Scientist: The target is chloroplastic Protease Do-like 8 from Mesangiospermae, possibly just one domain: MSYACQVVRAGLNIEIAPDLIANQLNVRNGALILQVPGNSLAAKAGLLPTTRGFAGNIVLGDIIEAVDGKPVRSKADLYKALDNYNIGDEVRLKIRRGNENMELSIALEEKDS

The starting nanobody, with both chains numbered sequentially: QVQLVESGGGLVQAGGSLRLACIASGRTKSFLEMAWFRQAPGKEREFVAAINIFGGQPYYGESVKGRFTISRDNAKNTVYLQMNRLKPEDTAVYFCAAMRFYRGGGGSPRPDIFWGQGTQVTVSS

This is the structural model for those sequences.
Amino acid sequence: MSYACQVVRAGLNIEIAPDLIANQLNVRNGALILQVPGNSLAAKAGLLPTTRGFAGNIVLGDIIEAVDGKPVRSKADLYKALDNYNIGDEVRLKIRRGNENMELSIALEEKDS
Amino acid sequence: QVQLVESGGGLVQAGGSLRLACIASGRTKSFLEMAWFRQAPGKEREFVAAINIFGGQPYYGESVKGRFTISRDNAKNTVYLQMNRLKPEDTAVYFCAAMRFYRGGGGSPRPDIFWGQGTQVTVSS
């Protein structure tokens, strides 16, 4: 008997900076968001991507520092923190936005490859 | 539905000072950055200064560094431009601008940019 079984994983549908890029942008702790697709639940929840400002300056996006109280120090920590969740689960993200800290709730989506 | 209204322009002698204000109204919670631009007759619009709503150091155009200071009052949704040691070359219409990156619900991935109507600053010799 042969099964074509695929584990469908839950995620945020966002692009997180690789550690090298985050380090170059002086983000030493947390998971830096680079991109947030316009049709994502992350966009609807108000997560912000990294972008360029009026002077061509880099405006850092949101930095995820915790998921439901579990610390996130890197991209890898974020993915590990989400491993045990299902699509549709709601998580509470602790984020840093510029010099401000805040929390956002967001439902998880089917993870894109 | 977003409105940006500039004030504080006028006529001033060279070496003088003016303080411009830009009051934002409407759906302003999602602003990321606000800025001042200026346009002199016959010239293209020029970046003057920008400030991040969530903190950080302001940015300045090279021609105004050390003379102009941008600041914000988030409680009043207002951004200021303090212009010191004004020169005749600073004569222009000064425009306030605001950048909103996301509009929840799947809008464009590009920022929305809003402009005020401008305020005239005239520096006489």
């Amino acid at each position: 008997m042969s099964y074509a079984c695929q584990v469908v994983r839950a995620g945020l549908n966002i692009e997180i900076a690789p550690d090298l890029i985050a380090n170059q942008l002086n983000v030493r702790n947390g998971a830096l968001i680079l991109q947030v697709p316009g049709n994502s639940l992350a966009a609807k929840a108000g997560l912000l991507p990294t972008t360029r400002g009026f002077a061509g300056n880099i405006v850092l996006g949101d930095i995820i520092e915790a998921v439901d109280g579990k610390p996130v120090r890197s991209k890898a920590d974020l993915y590990k923190a989400l491993d045990n969740y299902n699509i549709g689960d709601e998580v509470r993200l602790k984020i840093r936005r510029g010099n401000e800290n805040m929390e956002l709730s967001i439902a998880l989506e089917e993870k894109d490859s | 539905q977003v409105q940006l209204v500039e004030s504080g322009g006028g006529l001033v002698q060279a070496g003088g000072s003016l303080r411009l204000a830009c009051i934002a109204s409407g759906r302003t919670k999602s602003f990321l950055e606000m800025a001042w631009f200026r346009q002199a007759p016959g010239k293209e619009r020029e970046f003057v200064a920008a400030i991040n709503i969530f903190g950080g150091q302001p940015y300045y155009g090279e021609s105004v560094k050390g003379r102009f200071t941008i600041s914000r009052d988030n409680a009043k949704n207002t951004v200021y431009l303090q212009m010191n040691r004004l020169k005749p070359e600073d004569t222009a219409v000064y425009f306030c601008a605001a950048m909103r990156f996301y509009r929840g619900g799947g809008g464009s991935p590009r920022p929305d940019i809003f402009w005020g109507q401008g305020t005239q600053v005239t520096v006489s010799s």

Every structure and binding outcome here is predicted, not measured.

What does F101V+G105I do? In the binder's CDR3, Phe101 rests on target Pro49 and Gly105 grazes target Gly38.

Colleague: Predicted affinity holds level. Val101 still reaches Pro49 and Ile105 makes no lasting contact, so a smaller hydrophobic group seems adequate there. We keep the starting sequence as the working design.

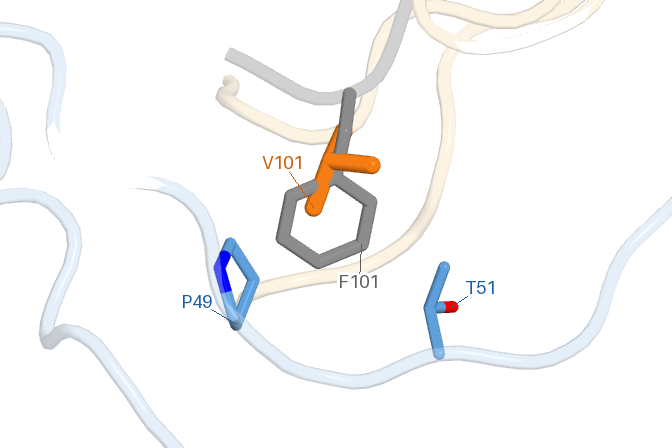
F101V near target Pro49 and Thr51, with the old side chain gray, the new one orange and target residues blue. Throughout, dashed lines are the polar contacts of just the one model drawn; the discussion ignores those that don't recur across predictions.

Scientist: And S108P+P109V, where neither CDR3 residue has a steady contact?

Colleague: This mutant is predicted to bind better and becomes the working design. Pro108 skims the target, while Val109 packs against target Val36 and Pro49 and forms a backbone hydrogen bond with Val36. Unlike proline, valine has a backbone NH to donate, which may help anchor the loop.

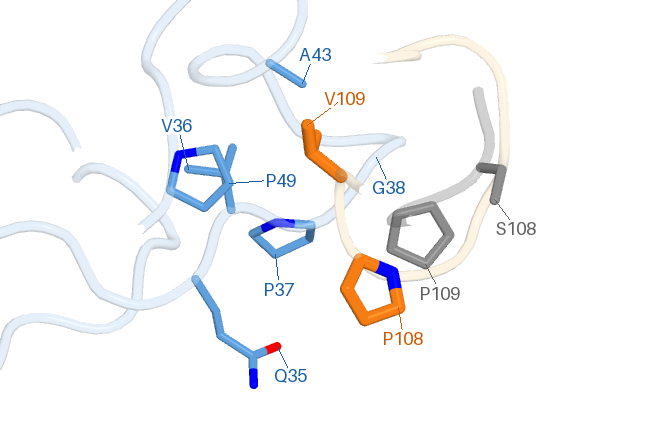
S108P+P109V beside target Gln35 to Gly38, Ala43 and Pro49.

Scientist: Next is G55V+R103Y. Gly55 in CDR2 brushes target Asn99, and Arg103 in CDR3 leans on target Ala43.

Colleague: Predicted affinity rises, so both changes carry forward. Val55 meets target Gly98. Tyr103 covers target Ala43 and Gly46 and hydrogen-bonds to the target's Leu47 backbone. Either change could contribute, since both bring nonpolar surface against small residues.

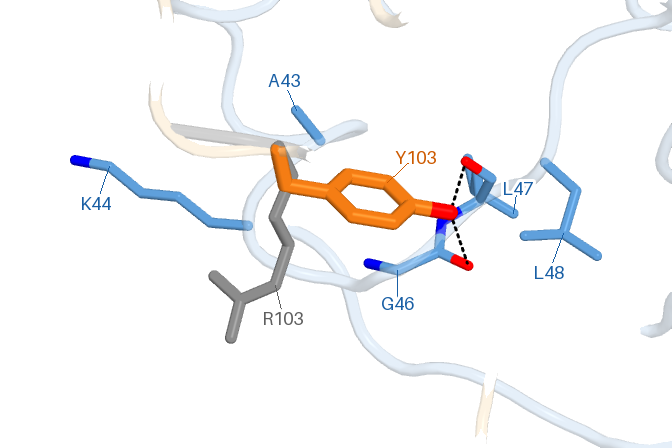
R103Y with target Ala43, Gly46 and Leu47.

Scientist: What about Y103V+G107E? That replaces this tyrosine and CDR3's Gly107, whose backbone bonds to target Gly38.

Colleague: It is expected to hurt. Glu107 preserves its bond, but Val103 touches only Ala43. I suspect valine's shorter reach and missing hydroxyl.

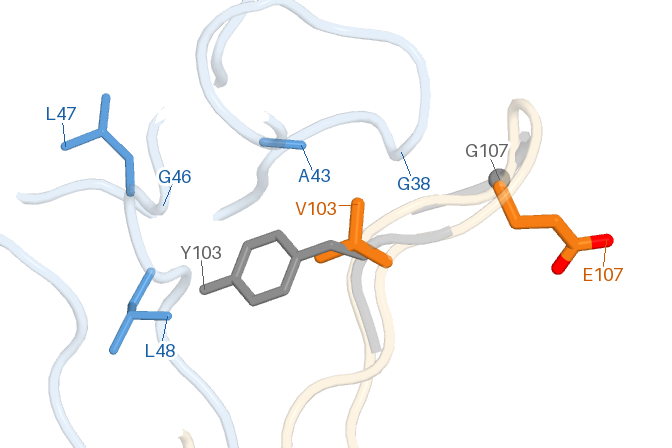
Y103V+G107E with target Gly38, Ala43, Gly46 and Leu47.

Scientist: Take M99E+V109N. Met99 in CDR3 lies against target Gly53 and Phe54, and Val109 holds target Val36 and Pro49.

Colleague: Predicted affinity falls sharply. Glu99 retains only Phe54, Asn109 hardly engages, and the backbone bonds to Val36 and Gly38 disappear. Both changes put polar groups on nonpolar surfaces, plausibly loosening CDR3.

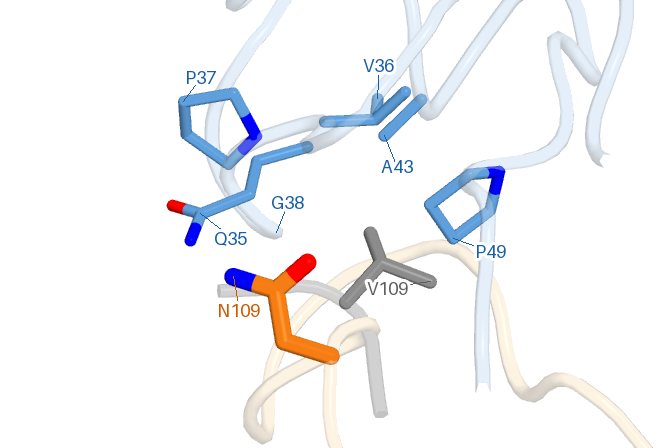
V109N near target Val36, Gly38 and Pro49.

Scientist: How does E33L+A50N fare? Glu33 in CDR1 contacts target Gly53, Phe54 and Val59, hydrogen-bonding to the target's Phe54 backbone and Asn57. Ala50 in CDR2 also touches that phenylalanine.

Colleague: The mutant is predicted to bind much worse. Leu33 keeps the packing but cannot make those hydrogen bonds, and Asn50 contacts the target only faintly. Lost polar anchoring and crowding are both possible causes.

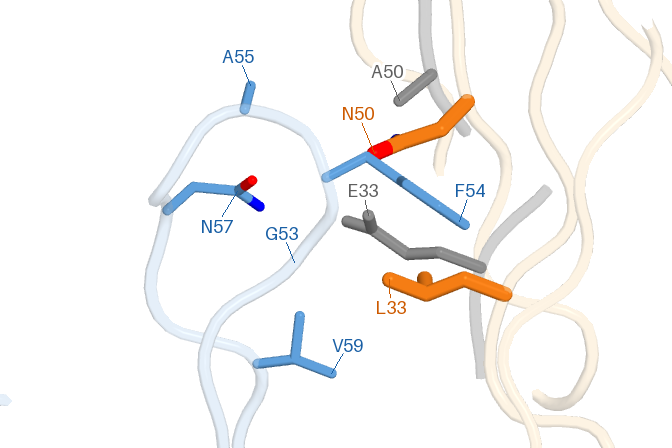
E33L+A50N around target Gly53, Phe54, Asn57 and Val59.

Scientist: And V109L+I113G? Val109 sits on target Val36 and Pro49, and CDR3's Ile113 on target Phe54.

Colleague: Predicted affinity is about unchanged, so neither is adopted. Leu109 keeps the backbone bond and additionally reaches target Gly38 and Ala43, while Gly113 loses contact. A gain may offset a loss, or both may matter little.

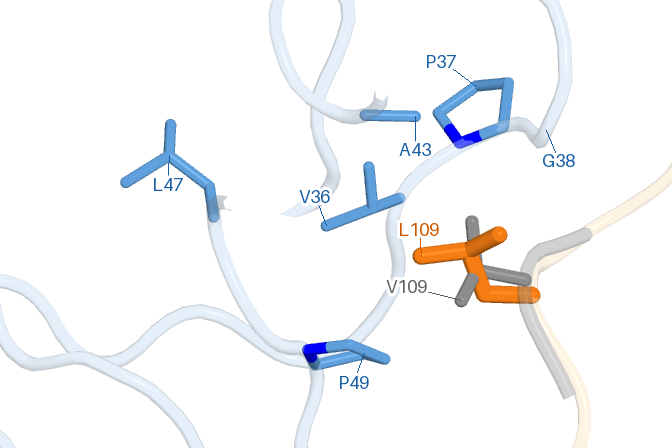
V109L with target Val36, Gly38, Ala43 and Pro49.

Scientist: Then M34L+V109W, changing that same valine along with CDR1's Met34, which only grazes target Phe54?

Colleague: The pair is expected to hurt. Leu34 remains marginal. Trp109 lies on target Pro49 and Thr51, and CDR3 loses its backbone bonds to Val36 and Gly38. The large ring probably displaces the loop.

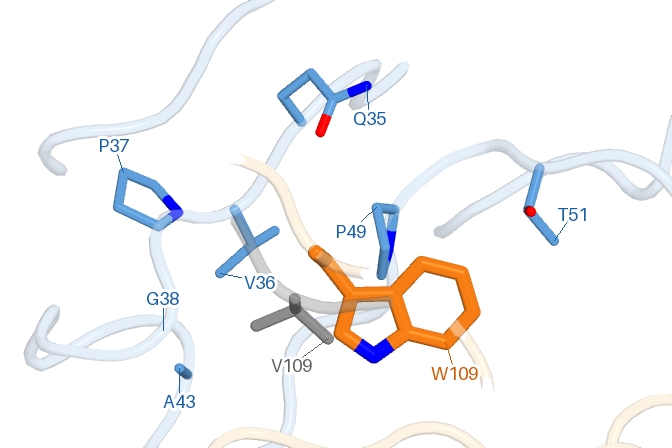
V109W near target Val36, Pro49 and Thr51.

Scientist: Consider F54V+Y103L. The binder's own Phe54, in CDR2, contacts target Leu48 and Arg97, while Tyr103 spans target Ala43, Gly46 and Leu47.

Colleague: Predicted affinity falls. Neither replacement keeps a steady contact, suggesting that these smaller side chains cannot reach where the rings do.

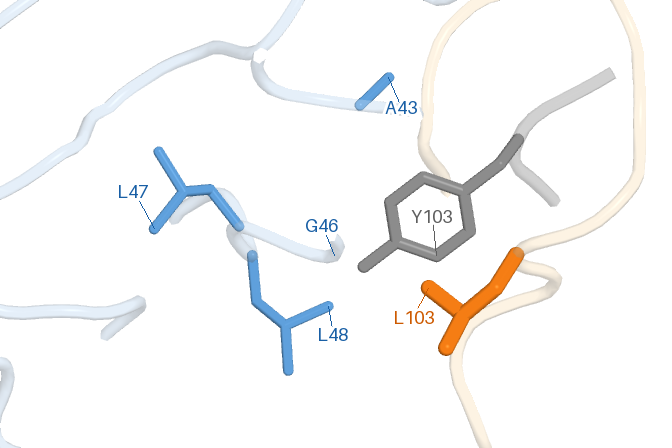
Y103L by target Ala43, Gly46 and Leu47.

Scientist: What of Y59T+G107M? Tyr59 in CDR2 rests against target Ala55 and Asn57, and Gly107 bonds to target Gly38.

Colleague: It is predicted to bind far worse. Both new residues merely skim the target, and the Gly38 bond goes. Threonine is probably too short, though methionine may share the blame.

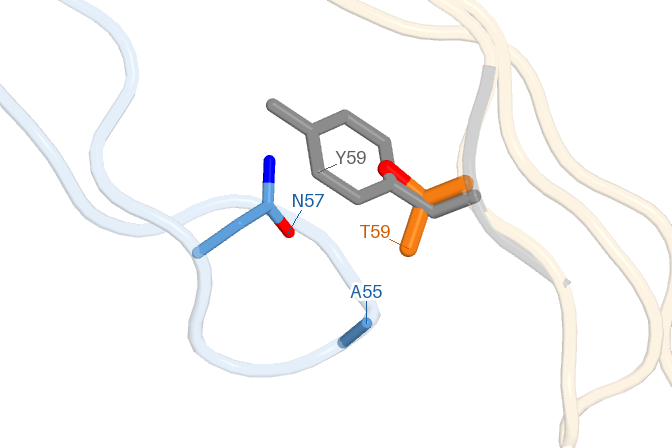
Y59T beside target Ala55 and Asn57.

Scientist: Suppose we combine E33L+V109W, replacing the residues that hydrogen-bond to target Phe54 and Asn57, and to target Val36.

Colleague: Predicted affinity falls steeply, and the complex is too uncertain to read contacts from. Each change has accompanied lost hydrogen bonds before, so two separate anchors may be failing together.

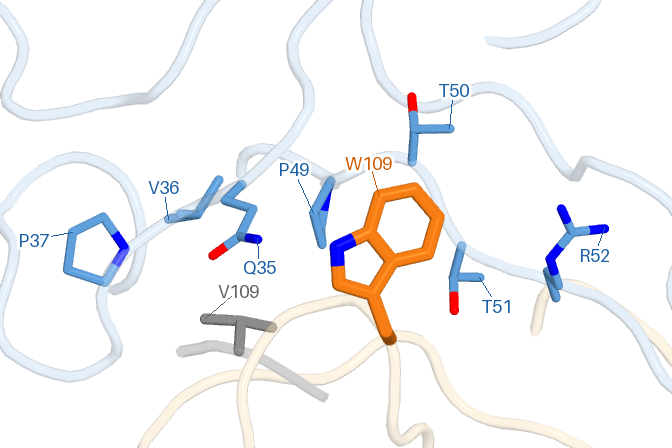
V109W laid onto the working design's pose, near target Val36, Pro49 and Thr51.

Scientist: And F101Y+G106Y in CDR3? Phe101 now covers target Leu48, Pro49 and Thr51, while Gly106 brushes target Gly38 and Asn39.

Colleague: Predicted binding stays much the same, and the working design stands. Tyr101 keeps that packing and adds a hydrogen bond to Pro49's backbone, while Tyr106 stays peripheral. An exposed bond may gain little over bonding to water.

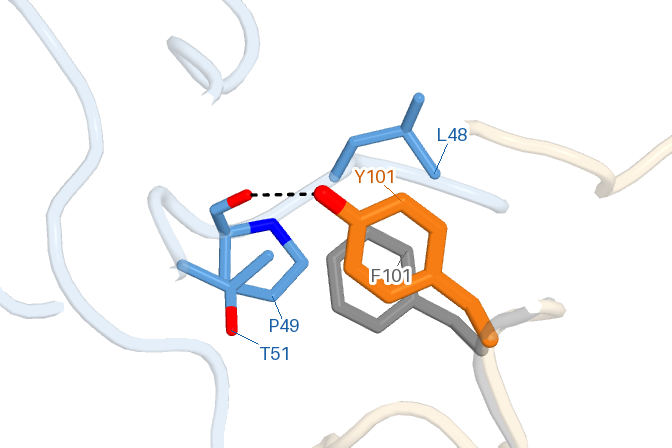
F101Y with target Leu48, Pro49 and Thr51.

Scientist: How about Q57S+G107E? Gln57 in CDR2 has no lasting contact, and Gly107 has its bond to target Gly38.

Colleague: It is expected to make little difference, so we leave it. Ser57 stays clear and Glu107 keeps the bond. That points to Y103V as the likelier culprit in Y103V+G107E.

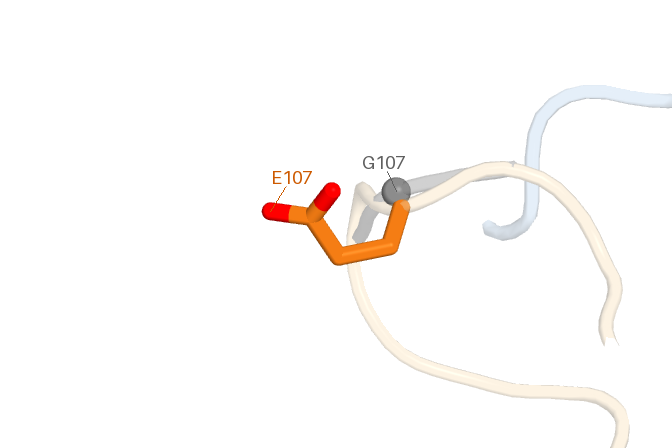
G107E, with no target residue close enough to draw.

Scientist: Next, Y59N+A97W. Tyr59 touches target Ala55 and Asn57, and Ala97 in CDR3 touches target Phe54.

Colleague: This is expected to hurt badly, and no reliable binding position emerges. Tryptophan may fill the space target Phe54 needs, while asparagine gives up tyrosine's broad face, but I cannot separate the effects.

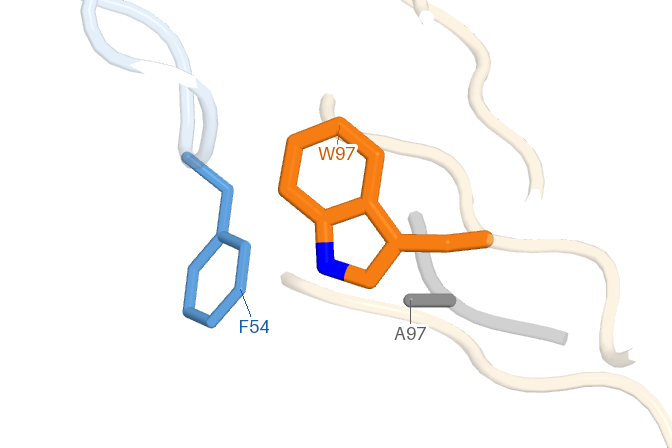
A97W beside target Phe54.

Scientist: What happens with V55P+G105E? Val55 meets target Gly98, and Gly105 grazes target Gly38 and Asn39.

Colleague: Predicted affinity drops a long way. Pro55 scarcely reaches Gly98, Glu105 has no steady partner, and the binder's Phe54 leaves target Leu48. Proline may distort CDR2, though the glutamate could also contribute.

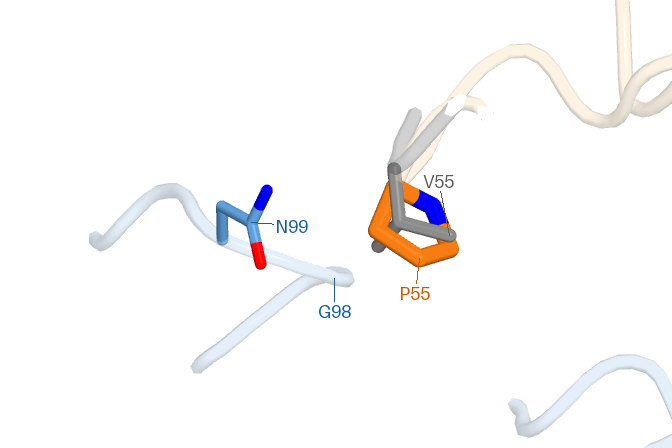
V55P near target Gly98 and Asn99.

Scientist: And A35H+F54L? Ala35 in CDR1 touches target Phe54, while the binder's Phe54 lies on target Leu48 and Arg97.

Colleague: The mutant is predicted to bind worse. Leu54 makes only glancing contacts. His35 still touches target Phe54, but binder Glu33 and Ala97 no longer pack against it, hinting at a crowded pocket.

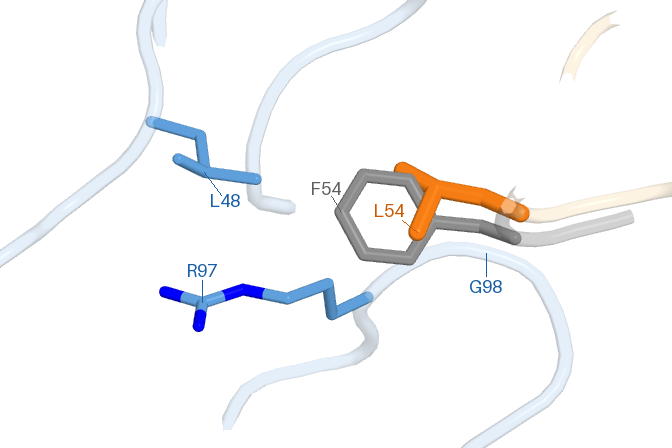
F54L near target Leu48, Arg97 and Gly98.

Scientist: What about F101Y+G105P? Phe101 covers target Leu48, Pro49 and Thr51, and Gly105 brushes target Gly38 and Asn39.

Colleague: It is expected to help, and becomes the working design. Tyr101 keeps Leu48 and Pro49, Pro105 has no steady contact, and binder Leu32 gains target Val59. The contacts hardly explain the improvement. Since the earlier F101Y mutant was neutral, proline may be stiffening CDR3 in a useful shape.

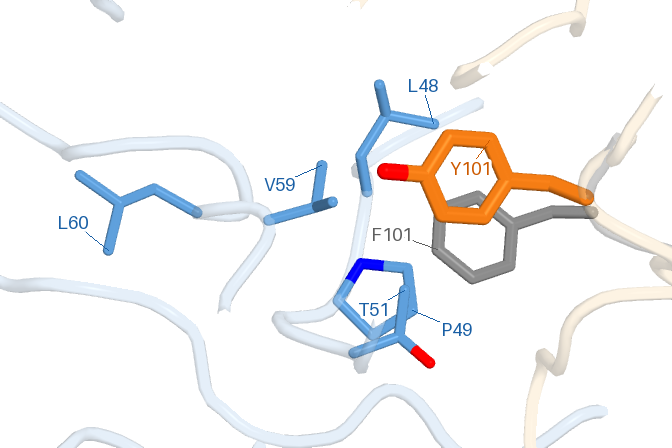
F101Y with target Leu48, Pro49 and Thr51.

Scientist: Then M99R+G107E, with Met99 against target Gly53 and Phe54, and Gly107 bonded to target Gly38?

Colleague: It is predicted to bind much worse. Glu107 keeps its bond. Arg99 retains Phe54 and bonds to the target's Arg52 backbone, but loses Gly53. G107E was tolerated before, so charge beside the target's ring is the likely problem, as it may be with M99E.

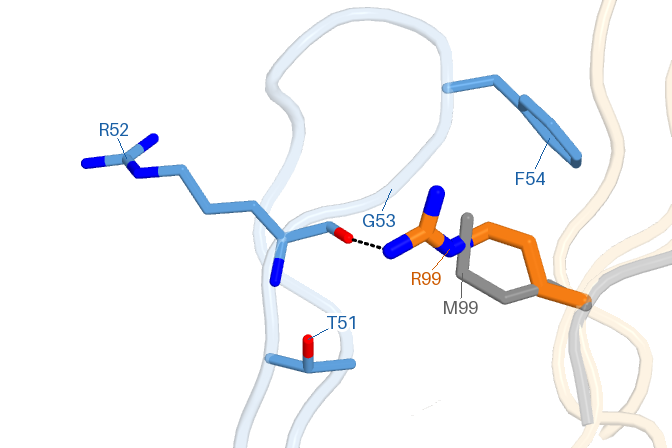
M99R with target Arg52, Gly53 and Phe54.

Scientist: And G104S+G107E? In CDR3, Gly104 skims target Gly38, and Gly107 bonds to it.

Colleague: Predicted affinity hardly moves, so the working design stays. Both contacts persist, presumably because neither depends on a side chain.

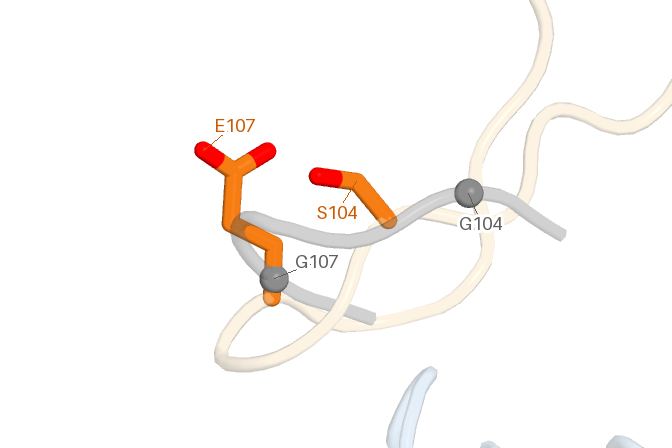
G104S+G107E, with no target residue near enough to show.

Scientist: Which design is best overall?

Colleague: The one carrying G55V+F101Y+R103Y+G105P+S108P+P109V. It has a confidently modelled interface and is predicted to bind far better than the start: QVQLVESGGGLVQAGGSLRLACIASGRTKSFLEMAWFRQAPGKEREFVAAINIFVGQPYYGESVKGRFTISRDNAKNTVYLQMNRLKPEDTAVYFCAAMRYYYGPGGPVRPDIFWGQGTQVTVSS

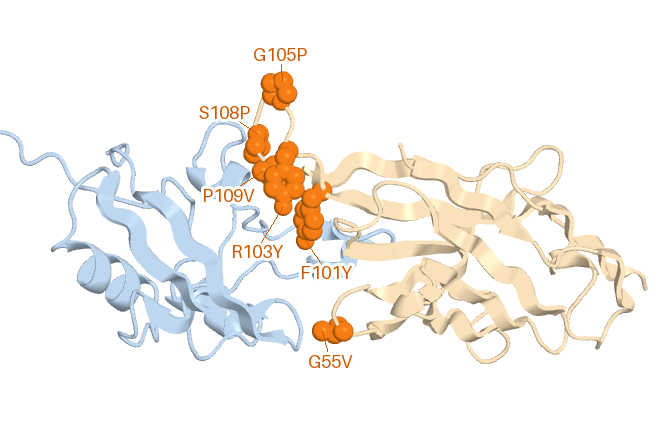
The whole final complex, with the target pale blue, the binder pale orange and side chains that differ from the start as orange spheres.

Scientist: So what does this target want?

Colleague: The predictions favor a largely hydrophobic pocket for target Phe54, lined by binder Ala35, Phe37, Phe47, Ala50, Ala97, Met99 and Ile113, with Glu33 supplying hydrogen bonds at its edge. They favor small residues at binder positions 35, 50 and 97, and an uncharged one at 99.

Around that pocket, they favor aromatic rings at binder positions 54, 59 and 103, with Val55 against target Gly98 and Tyr103 now bonding to the target's Gly46 backbone. Position 101 accepts several side chains that cover target Pro49. Valine or leucine suits 109, preserving CDR3's backbone bonds to target Val36 and Gly38, and prolines at 105 and 108 may steady that loop.

The changes came in pairs, so individual credit is tentative. Still, the predictions argue against crowding or charging the pocket, removing Glu33, shrinking the rings at 54, 59 and 103, or placing proline at 55, or asparagine or tryptophan at 109.